Antibody substitutions against a Brevibacterium metalloprotease

The target is a metalloprotease from Brevibacterium, possibly one domain of it: MTERPAEGFGRLLVERSGGIGGMLLVWEVDIDASTRRDDLGPRIAELPWSDSRQSDDGPQTTGADRFAYLIESRFGRVRFGESQMPSEWKQLVDDVREVVEPQRRQPG

The starting antibody Fv, numbered sequentially along each chain: VH: QVQLVQSGAEVKKPGASVKVSCKAFGYTFIRFAIHWVRQAPGQGLEWVGWILMLVNYNNYAQKFQGRVTMTRDTSISTAYMELSRLRSDDTAVYYCARRGIYYNKTAIWGQGTMVTVSS VL: DIQMTQSPSSVSASVGDRVTIACRASESIDSRLNWYQQRPGKAPQLLIYAASNLASGVPSRFSGSGSGTDFTLTINSLQPEDFATYYCQQNKSYPLTFGGGTKLEIK

Predicted complex (target, then binder):
Amino acid sequence: MTERPAEGFGRLLVERSGGIGGMLLVWEVDIDASTRRDDLGPRIAELPWSDSRQSDDGPQTTGADRFAYLIESRFGRVRFGESQMPSEWKQLVDDVREVVEPQRRQPG
Amino acid sequence: QVQLVQSGAEVKKPGASVKVSCKAFGYTFIRFAIHWVRQAPGQGLEWVGWILMLVNYNNYAQKFQGRVTMTRDTSISTAYMELSRLRSDDTAVYYCARRGIYYNKTAIWGQGTMVTVSS
Amino acid sequence: DIQMTQSPSSVSASVGDRVTIACRASESIDSRLNWYQQRPGKAPQLLIYAASNLASGVPSRFSGSGSGTDFTLTINSLQPEDFATYYCQQNKSYPLTFGGGTKLEIK
Repeated sequence: MTERPAEGFGRLLVERSGGIGGMLLVWEVDIDASTRRDDLGPRIAELPWSDSRQSDDGPQTTGADRFAYLIESRFGRVRFGESQMPSEWKQLVDDVREVVEPQRRQPG
Repeated sequence: QVQLVQSGAEVKKPGASVKVSCKAFGYTFIRFAIHWVRQAPGQGLEWVGWILMLVNYNNYAQKFQGRVTMTRDTSISTAYMELSRLRSDDTAVYYCARRGIYYNKTAIWGQGTMVTVSS
Repeated sequence: DIQMTQSPSSVSASVGDRVTIACRASESIDSRLNWYQQRPGKAPQLLIYAASNLASGVPSRFSGSGSGTDFTLTINSLQPEDFATYYCQQNKSYPLTFGGGTKLEIK
């Protein structure tokens, strides 16, 4: 239906699972408040969120992958094993790590 | 069938404006950005800018800043590009594209709209 | 702006030949490079995204390689439908910019 476009790019969530003890690392960025807004925002909006979701029911991992990533924003949600992550998504994760420190979260 | 259908050719005089439309079929219009690219006769491709559908955001190449406006009407799944103060070197085919310029495994391009600017 | 330089600007080749087209960026664009094919009178079509990934429906005789500033499109065993103009394009920085094109002609 007809929707008003959102005022901004919203929040970006990156979770990494597979750490010691089942620990999750969580990076969360308010894109609109970030110093990287005009770089990260448009890049995030253009990433192939729907294409990634159509190709898999769950995390794309290999038996060799130690970590799995969940990346979520207002534009969508994707999961990758670390060795299966396309370069543009790896670049996003690296940029997020430069902007914010992760929070540690316990499973469950 | 996913496709983008553009408005017909335009002939304009210098100083006028042109508004090209790009109607989307076969997909959820609001989920994808639209890029605009032009090609002067016998020349290469030049990115004009893009408009996001879910976020109120556009980006225009510097050379078009102040002369181009990109808009959309979600009720009819149509994107627009308006270029003002036309001059002869704006003569080109103007294409709209869904994800065809950024990273996109399934890029879709419109058929192009010829805009001719002559005195 | 990031300038994209393609070479050669044109090449003549025969069906069955192997052709290599180069693209150089004026600064590092990591792997954020696309290749397009444009047949006469038609809109461009995406061939390669992110330097080396084939777009949907693109035959395996096309391949892309490179990162940083130097990139290559290779077409193995040319077919009649491959005679077209090829463009590289970077999507790391605004404005998004294209190479000048390489016209591939039948000999």

All structures and binding outcomes here are computed predictions, not measurements.

What does heavy Gly100Arg do at a CDR-H3 position with no steady target contact?

Result: The variant is expected to bind about as well as its parent, the starting design, which stays. The arginine lies against target Glu46 and hydrogen-bonds to its backbone, without evident benefit.

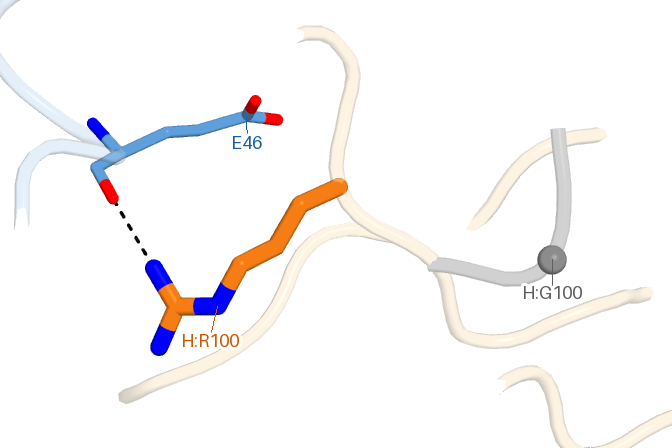
Heavy Gly100Arg near target Glu46, with the old side chain gray, the new orange and target residues blue. These views use one predicted model apiece and draw its polar contacts as dashes; the text goes by what most predictions agree on, which may be fewer bonds.

What about heavy Arg31Asn/Ala33Arg in CDR-H1, where Arg31 has no steady contact and Ala33 grazes target Glu46?

Result: A much weaker binder is expected, with no reliable pose. Arginine may not fit in alanine's space, though neither substitution is tested alone.

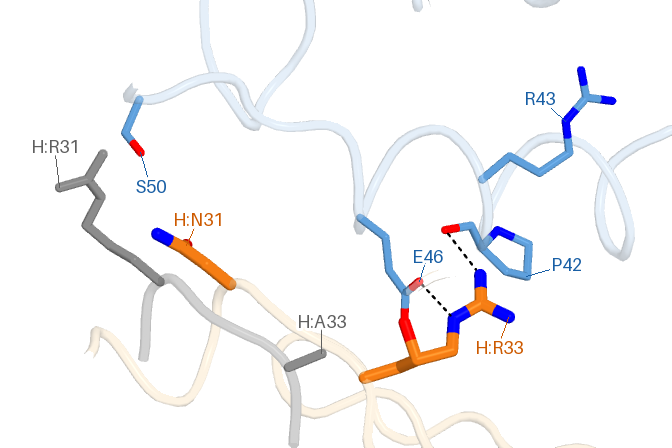
Heavy Arg31Asn/Ala33Arg with target Pro42, Arg43, Glu46 and Ser50.

Heavy Leu54 in CDR-H2 touches target Phe75 and shares a backbone hydrogen bond with target Ala6, while heavy Arg99 brushes target Glu46. How does heavy Leu54Met/Arg99Met fare?

Result: It is expected to be a stronger binder and becomes the parent. Heavy Met54 keeps leucine's contacts, and heavy Met99 makes no steady ones. The pose shifts, bringing heavy Tyr102 against target Leu47 and Glu88. That repositioning may explain the gain, and either substitution could cause it.

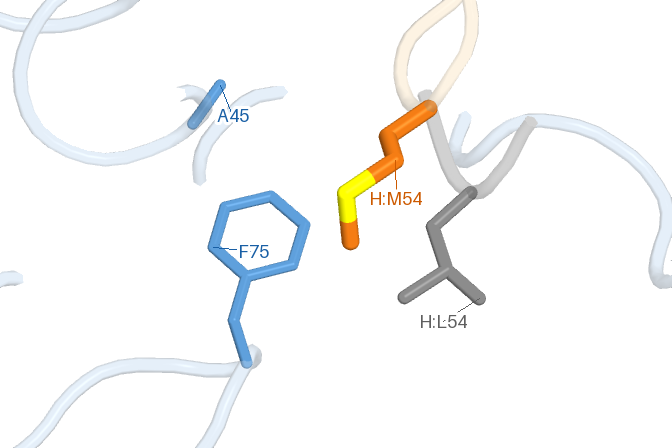
Heavy Leu54Met with target Ala45 and Phe75.

Heavy Arg31 now hydrogen-bonds to the target backbone at Glu46 and Leu47, light Arg32 touches target Gln91, and light Ser93 grazes target Asp39 and Arg43. What follows from heavy Arg31Gln with light Arg32Leu/Ser93Ile?

Result: This is expected to be a much weaker binder, and it cannot be placed confidently. Losing the arginine contacts may contribute.

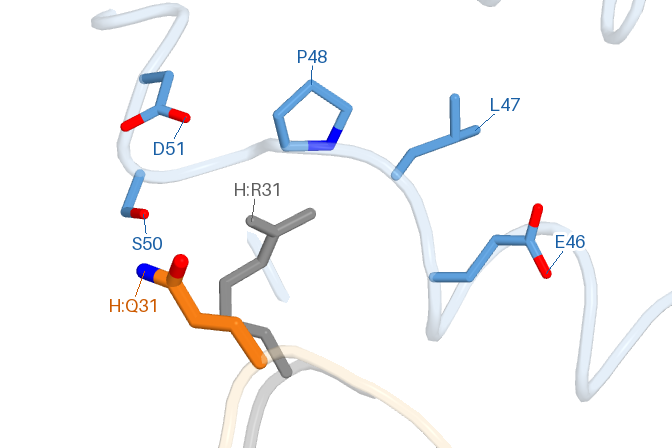
Heavy Arg31Gln, overlaid on the parent's pose, with target Glu46, Leu47 and Pro48.

What does heavy Met54Ile change, where methionine contacts target Ala6 and Phe75?

Result: The variant is expected to be a weaker binder. Both contacts survive, but heavy Tyr102, heavy Tyr103 and light Tyr94 lose contacts with target Glu46, suggesting an indirect cost.

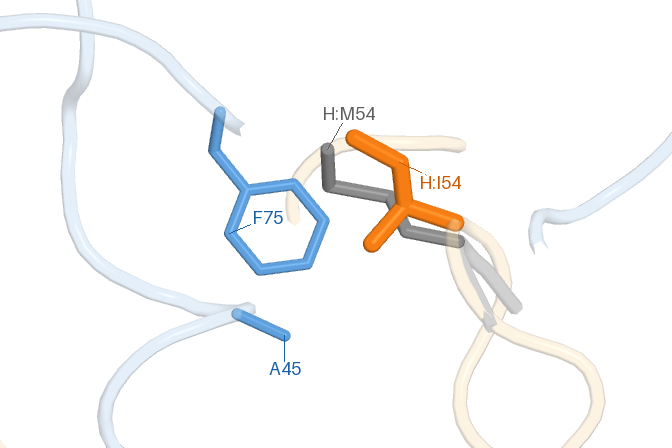
Heavy Met54Ile with target Ala45 and Phe75.

Heavy Arg31 bonds to the target backbone, heavy Leu52 touches target Phe9 and Pro42, and heavy Tyr102 packs broadly while hydrogen-bonding to target Arg43, Glu46 and Asp95. What about heavy Arg31Met/Leu52Ile/Tyr102His?

Result: A weaker binder is expected. Heavy Met31 meets target Trp49 and heavy Ile52 retains target Phe9, but heavy His102 only grazes target Glu88. The smaller ring plausibly cannot replace tyrosine's network.

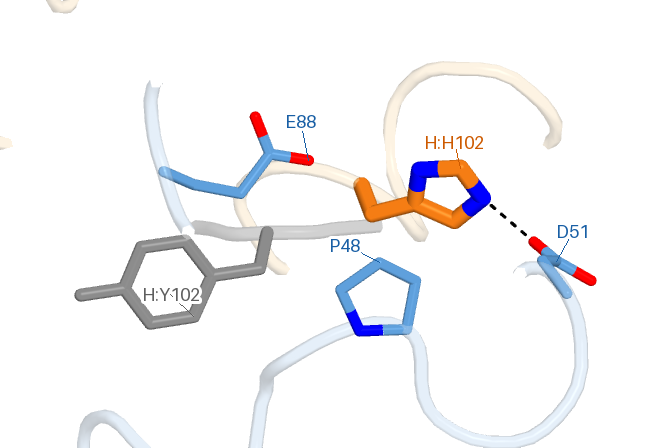
Heavy Tyr102His with target Pro48, Asp51 and Glu88.

Heavy Tyr57 contacts target Phe9, Asp38 and Pro42, and heavy Gly100 brushes target Glu46. Light Tyr94 in CDR-L3 rests on target Pro42 and Arg43 and hydrogen-bonds to target Asp39 and Glu46. How does heavy Tyr57Asn/Gly100Lys with light Tyr94Leu fare?

Result: It is expected to be a weaker binder. Heavy Lys100 reaches target Glu46, but heavy Asn57 keeps only target Phe9 and light Leu94 disengages. Removing the rings probably costs packing and hydrogen bonds.

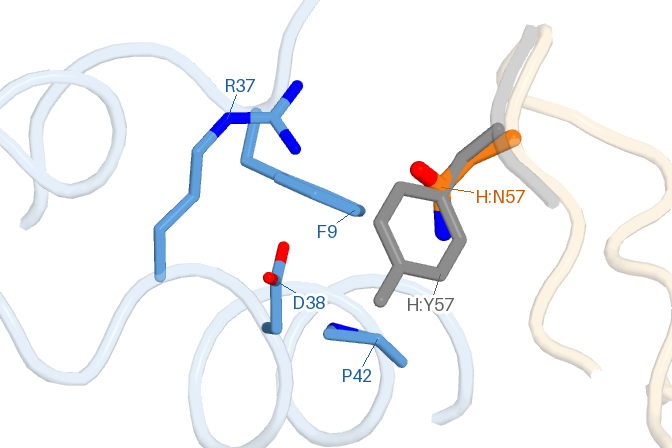
Heavy Tyr57Asn with target Phe9, Arg37, Asp38 and Pro42.

Heavy Ile30 has no steady contact, heavy Val55 nestles against target Gly8, Phe9 and Phe75, and light Tyr94 sits as just described. What comes of heavy Ile30Leu/Val55Phe with light Tyr94Lys?

Result: A much weaker binder is expected, lacking a dependable pose. Phenylalanine may crowd valine's site, though the lost tyrosine could also matter.

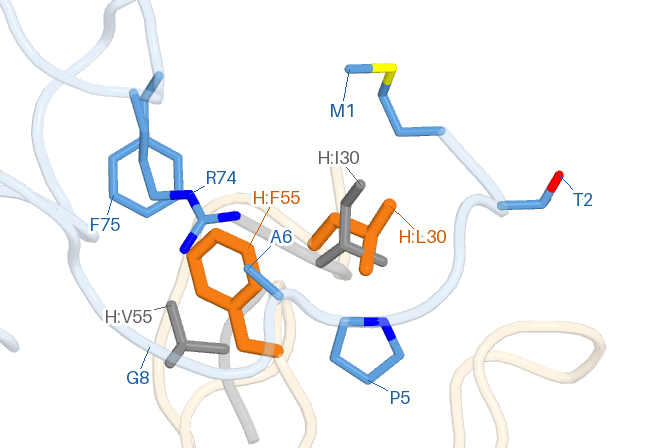
Heavy Ile30Leu/Val55Phe, overlaid on the parent's pose, with target Pro5, Ala6, Gly8 and Phe75.

Light Tyr94 hydrogen-bonds to target Glu46. What happens when light Tyr94Phe removes just its hydroxyl?

Result: The variant is expected to be a weaker binder. The ring only skims target Asp38 and Asp39, so the hydroxyl may help seat it in this parent.

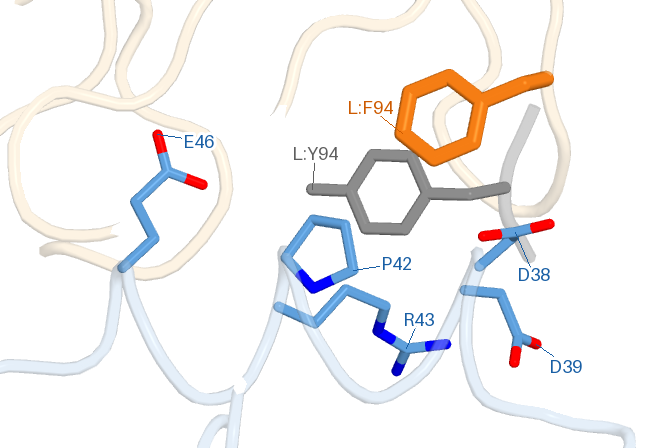
Light Tyr94Phe with target Asp38, Asp39, Pro42, Arg43 and Glu46.

What about heavy Ile30Leu/Gly100Arg with light Tyr94Ala, replacing two scarcely engaged residues and that same tyrosine?

Result: Binding is expected to be about unchanged, and the parent stays. Light Ala94 has no steady contact, while heavy Leu30 touches target Glu3 and heavy Arg100 touches target Glu46. These additions may offset the missing ring.

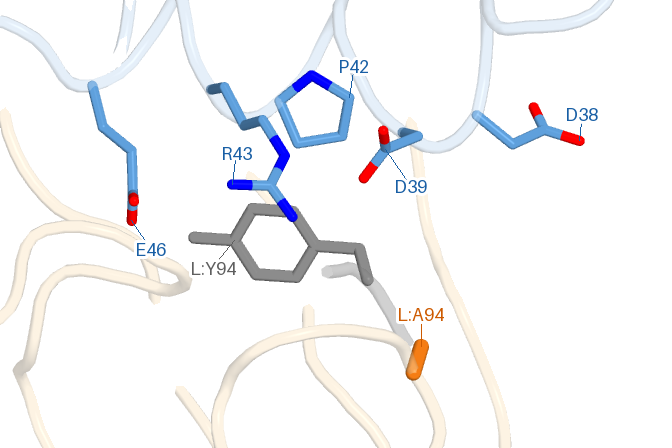
Light Tyr94Ala with target Asp38, Asp39, Pro42, Arg43 and Glu46.

Heavy Asn56 in CDR-H2 hydrogen-bonds to target Glu7 and, backbone to backbone, to target Ala6. What does heavy Asn56Gly do?

Result: It is expected to give a weaker binder. Glycine hardly reaches target Ala6, heavy Met54 loses its backbone bond, and heavy Val55 leaves target Gly8 and Phe9. Added flexibility probably loosens the loop.

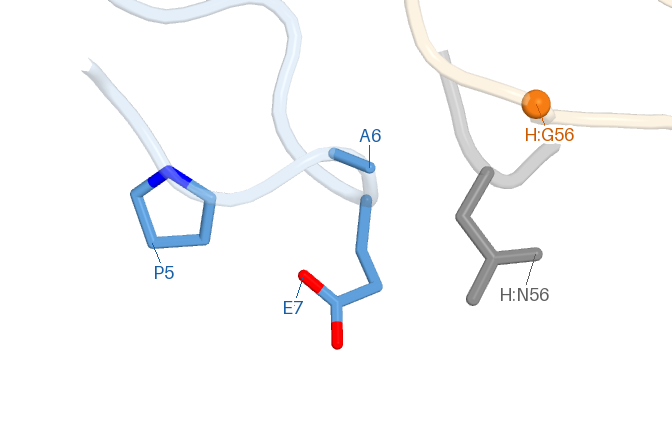
Heavy Asn56Gly with target Pro5, Ala6 and Glu7.

Heavy Met54 contacts target Ala6 and Phe75, heavy Gly100 grazes target Glu46, and heavy Ile101 touches target Arg43 while its backbone bonds to that glutamate. How does heavy Met54Ile/Gly100Lys/Ile101Tyr fare?

Result: This variant is expected to be a stronger binder and becomes the parent. Heavy Ile54 keeps methionine's contacts, and heavy Lys100 bonds to the backbone of target Glu46. Heavy Tyr101 adds packing against target Asp39 and Pro42 and a hydrogen bond to that aspartate, which also gains a salt bridge with light Arg32. Since heavy Met54Ile alone is unfavorable, the CDR-H3 pair likely supplies the gain by reaching along the target helix, though neither is isolated.

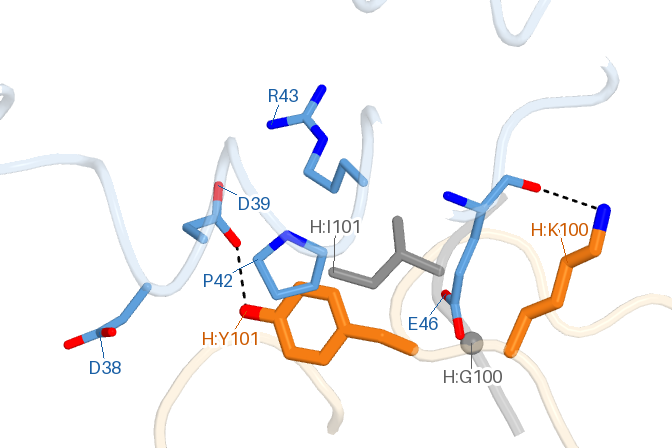
Heavy Gly100Lys/Ile101Tyr with target Asp39, Pro42, Arg43 and Glu46.

Heavy Asn56 holds target Ala6 and Glu7, heavy Tyr103 contacts target Glu88 and Gln91, and light Tyr94 now bonds to the backbone of target Asp38. What about heavy Asn56Glu/Tyr103Phe with light Tyr94Ala?

Result: A weaker binder is expected. The pose shifts and heavy Phe103 meets target Glu46, Leu47 and Glu88, but heavy Glu56 and light Ala94 largely disengage, and heavy Tyr101 loses target Asp39 and Pro42. Repulsion between the new glutamate and target Glu7 is one possible cause.

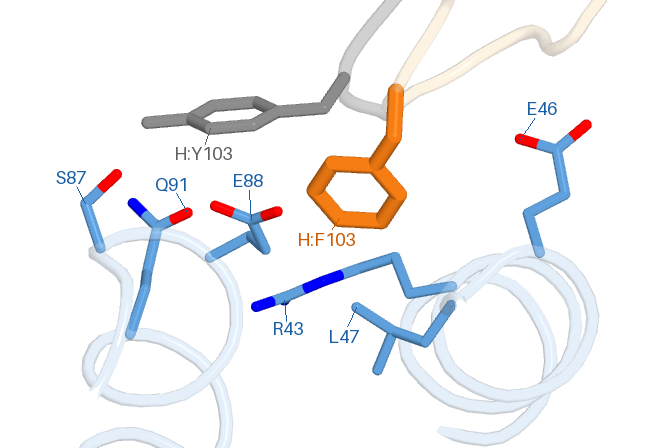
Heavy Tyr103Phe with target Glu46, Leu47, Glu88 and Gln91.

Heavy Met53 grazes target Pro5, heavy Tyr102 contacts target Arg43 and Gln91, and light Arg32 pairs with target Asp39. What follows from heavy Met53Pro/Tyr102Arg with light Arg32Asn?

Result: It is expected to be a much weaker binder. Heavy Arg102 still bonds to target Gln91 but puts positive charge beside target Arg43. The salt bridge disappears, as do the backbone bonds to target Ala6, perhaps because proline distorts CDR-H2. Any of these could contribute.

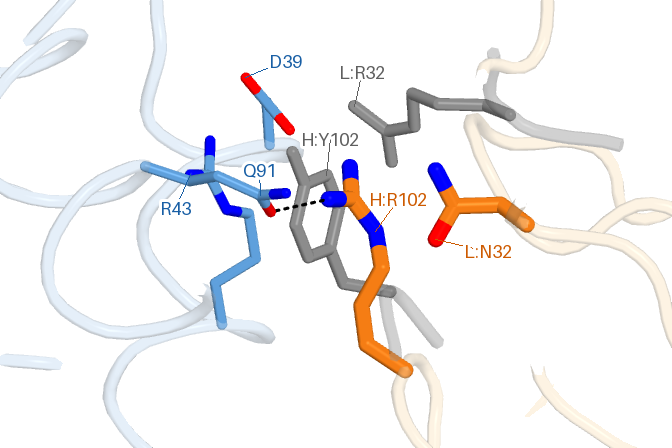
Heavy Tyr102Arg and light Arg32Asn with target Asp39, Arg43 and Gln91.

What does heavy Tyr102Trp/Tyr103Ser do, where both tyrosines hydrogen-bond to target Gln91?

Result: The variant is expected to be a weaker binder. Tryptophan packs widely, including against target Arg43, Leu47 and Glu88, but serine has no steady contact, and heavy Tyr101 and light Arg32 lose contacts with target Asp39. The bigger ring apparently cannot make up for these losses.

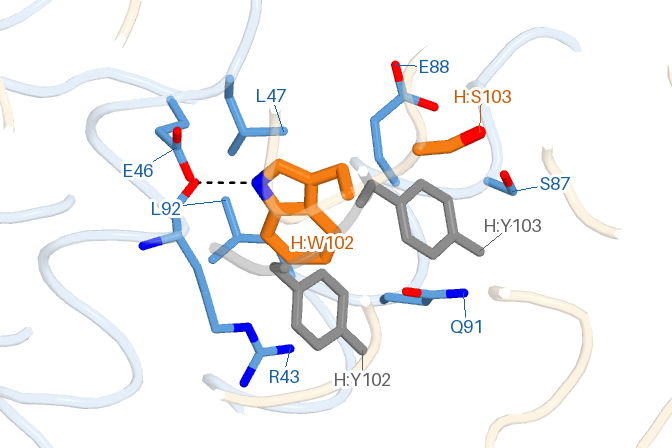
Heavy Tyr102Trp/Tyr103Ser with target Arg43, Leu47, Glu88 and Gln91.

Heavy Leu52 rests against target Phe9. How does heavy Leu52Tyr fare?

Result: A much weaker binder is expected, with no trustworthy pose. The site may be too tight for tyrosine's ring.

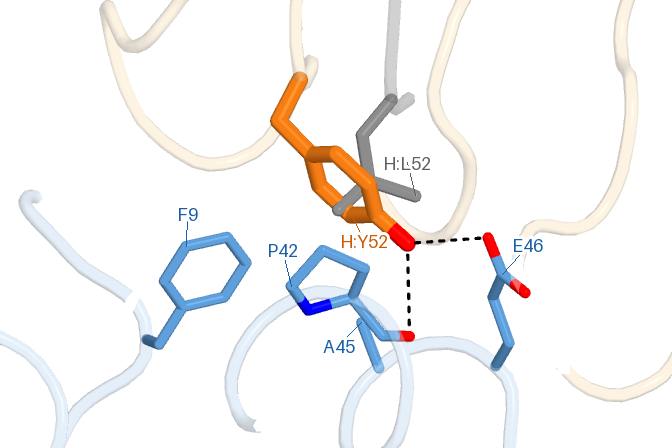
Heavy Leu52Tyr with target Phe9, Pro42, Ala45 and Glu46.

Heavy Tyr103 lies against target Glu88 and Gln91, hydrogen-bonding to the latter. What does heavy Tyr103Phe do alone?

Result: It is expected to give a stronger binder, which becomes the parent. The ring loses the hydrogen bond but keeps its packing and adds target Ser87. Target Glu88 gains a salt bridge with heavy Lys100 and contact with heavy Tyr102. Dropping the hydroxyl may let CDR-H3 settle better, a benefit perhaps masked earlier by the accompanying substitutions.

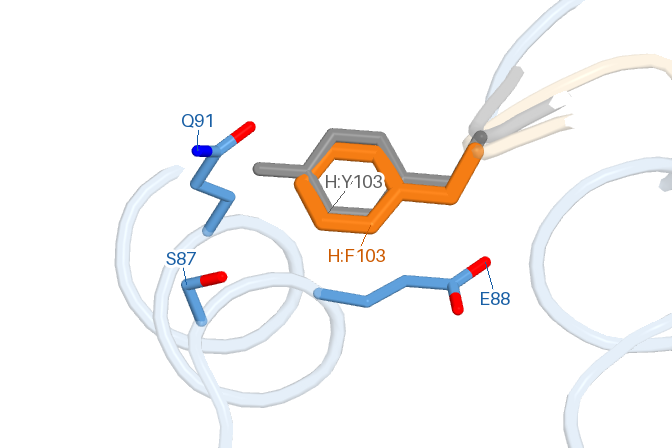
Heavy Tyr103Phe with target Ser87, Glu88 and Gln91.

Heavy Leu52 now touches target Phe9 and Glu46. How does heavy Leu52Val fare?

Result: It is expected to be a weaker binder. Valine only brushes target Ala45, and heavy Tyr57 loses target Pro42. The shorter side chain probably underfills the site.

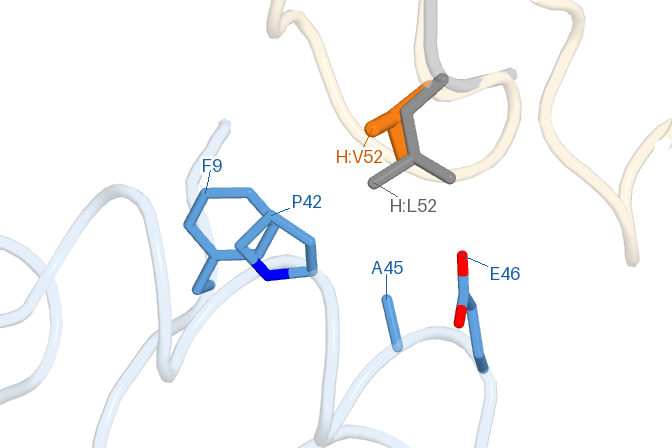
Heavy Leu52Val with target Phe9, Pro42, Ala45 and Glu46.

The best design overall carries heavy Leu54Ile/Arg99Met/Gly100Lys/Ile101Tyr/Tyr103Phe: VH: QVQLVQSGAEVKKPGASVKVSCKAFGYTFIRFAIHWVRQAPGQGLEWVGWILMIVNYNNYAQKFQGRVTMTRDTSISTAYMELSRLRSDDTAVYYCARMKYYFNKTAIWGQGTMVTVSS VL: DIQMTQSPSSVSASVGDRVTIACRASESIDSRLNWYQQRPGKAPQLLIYAASNLASGVPSRFSGSGSGTDFTLTINSLQPEDFATYYCQQNKSYPLTFGGGTKLEIK

It is expected to be a much stronger binder than the start, with moderate confidence in the modelled interface.

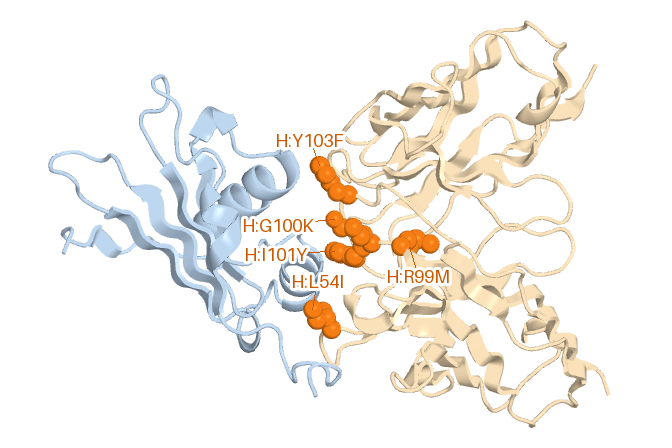
The final complex, with the target pale blue, the binder pale orange and side chains that differ from the start as orange spheres.

What does this target want from a binder? In CDR-H2, the predictions favor medium-sized hydrophobic side chains around target Phe9 and Phe75, especially leucine at heavy 52, alongside heavy Ile54 and Val55. They also favor backbone hydrogen bonds to target Ala6, heavy Asn56 bonding to target Glu7, and heavy Tyr57 spanning target Phe9, Asp38 and Pro42.

Against the target helices, they favor a positive residue followed by aromatic rings: heavy Lys100 between target Glu46 and Glu88, heavy Tyr101 and Tyr102 bonding to target Asp39 and Gln91 respectively, and phenylalanine at heavy 103. Light Arg32 and Tyr94 add contacts with target Asp39 and Asp38.

The predictions disfavor tyrosine or valine at heavy 52, glycine at heavy 56 and phenylalanine at light 94. Less certainly, because these come only in combinations, they argue against bulk at heavy 33 or 55, proline at heavy 53, and like charges beside target Glu7 or Arg43.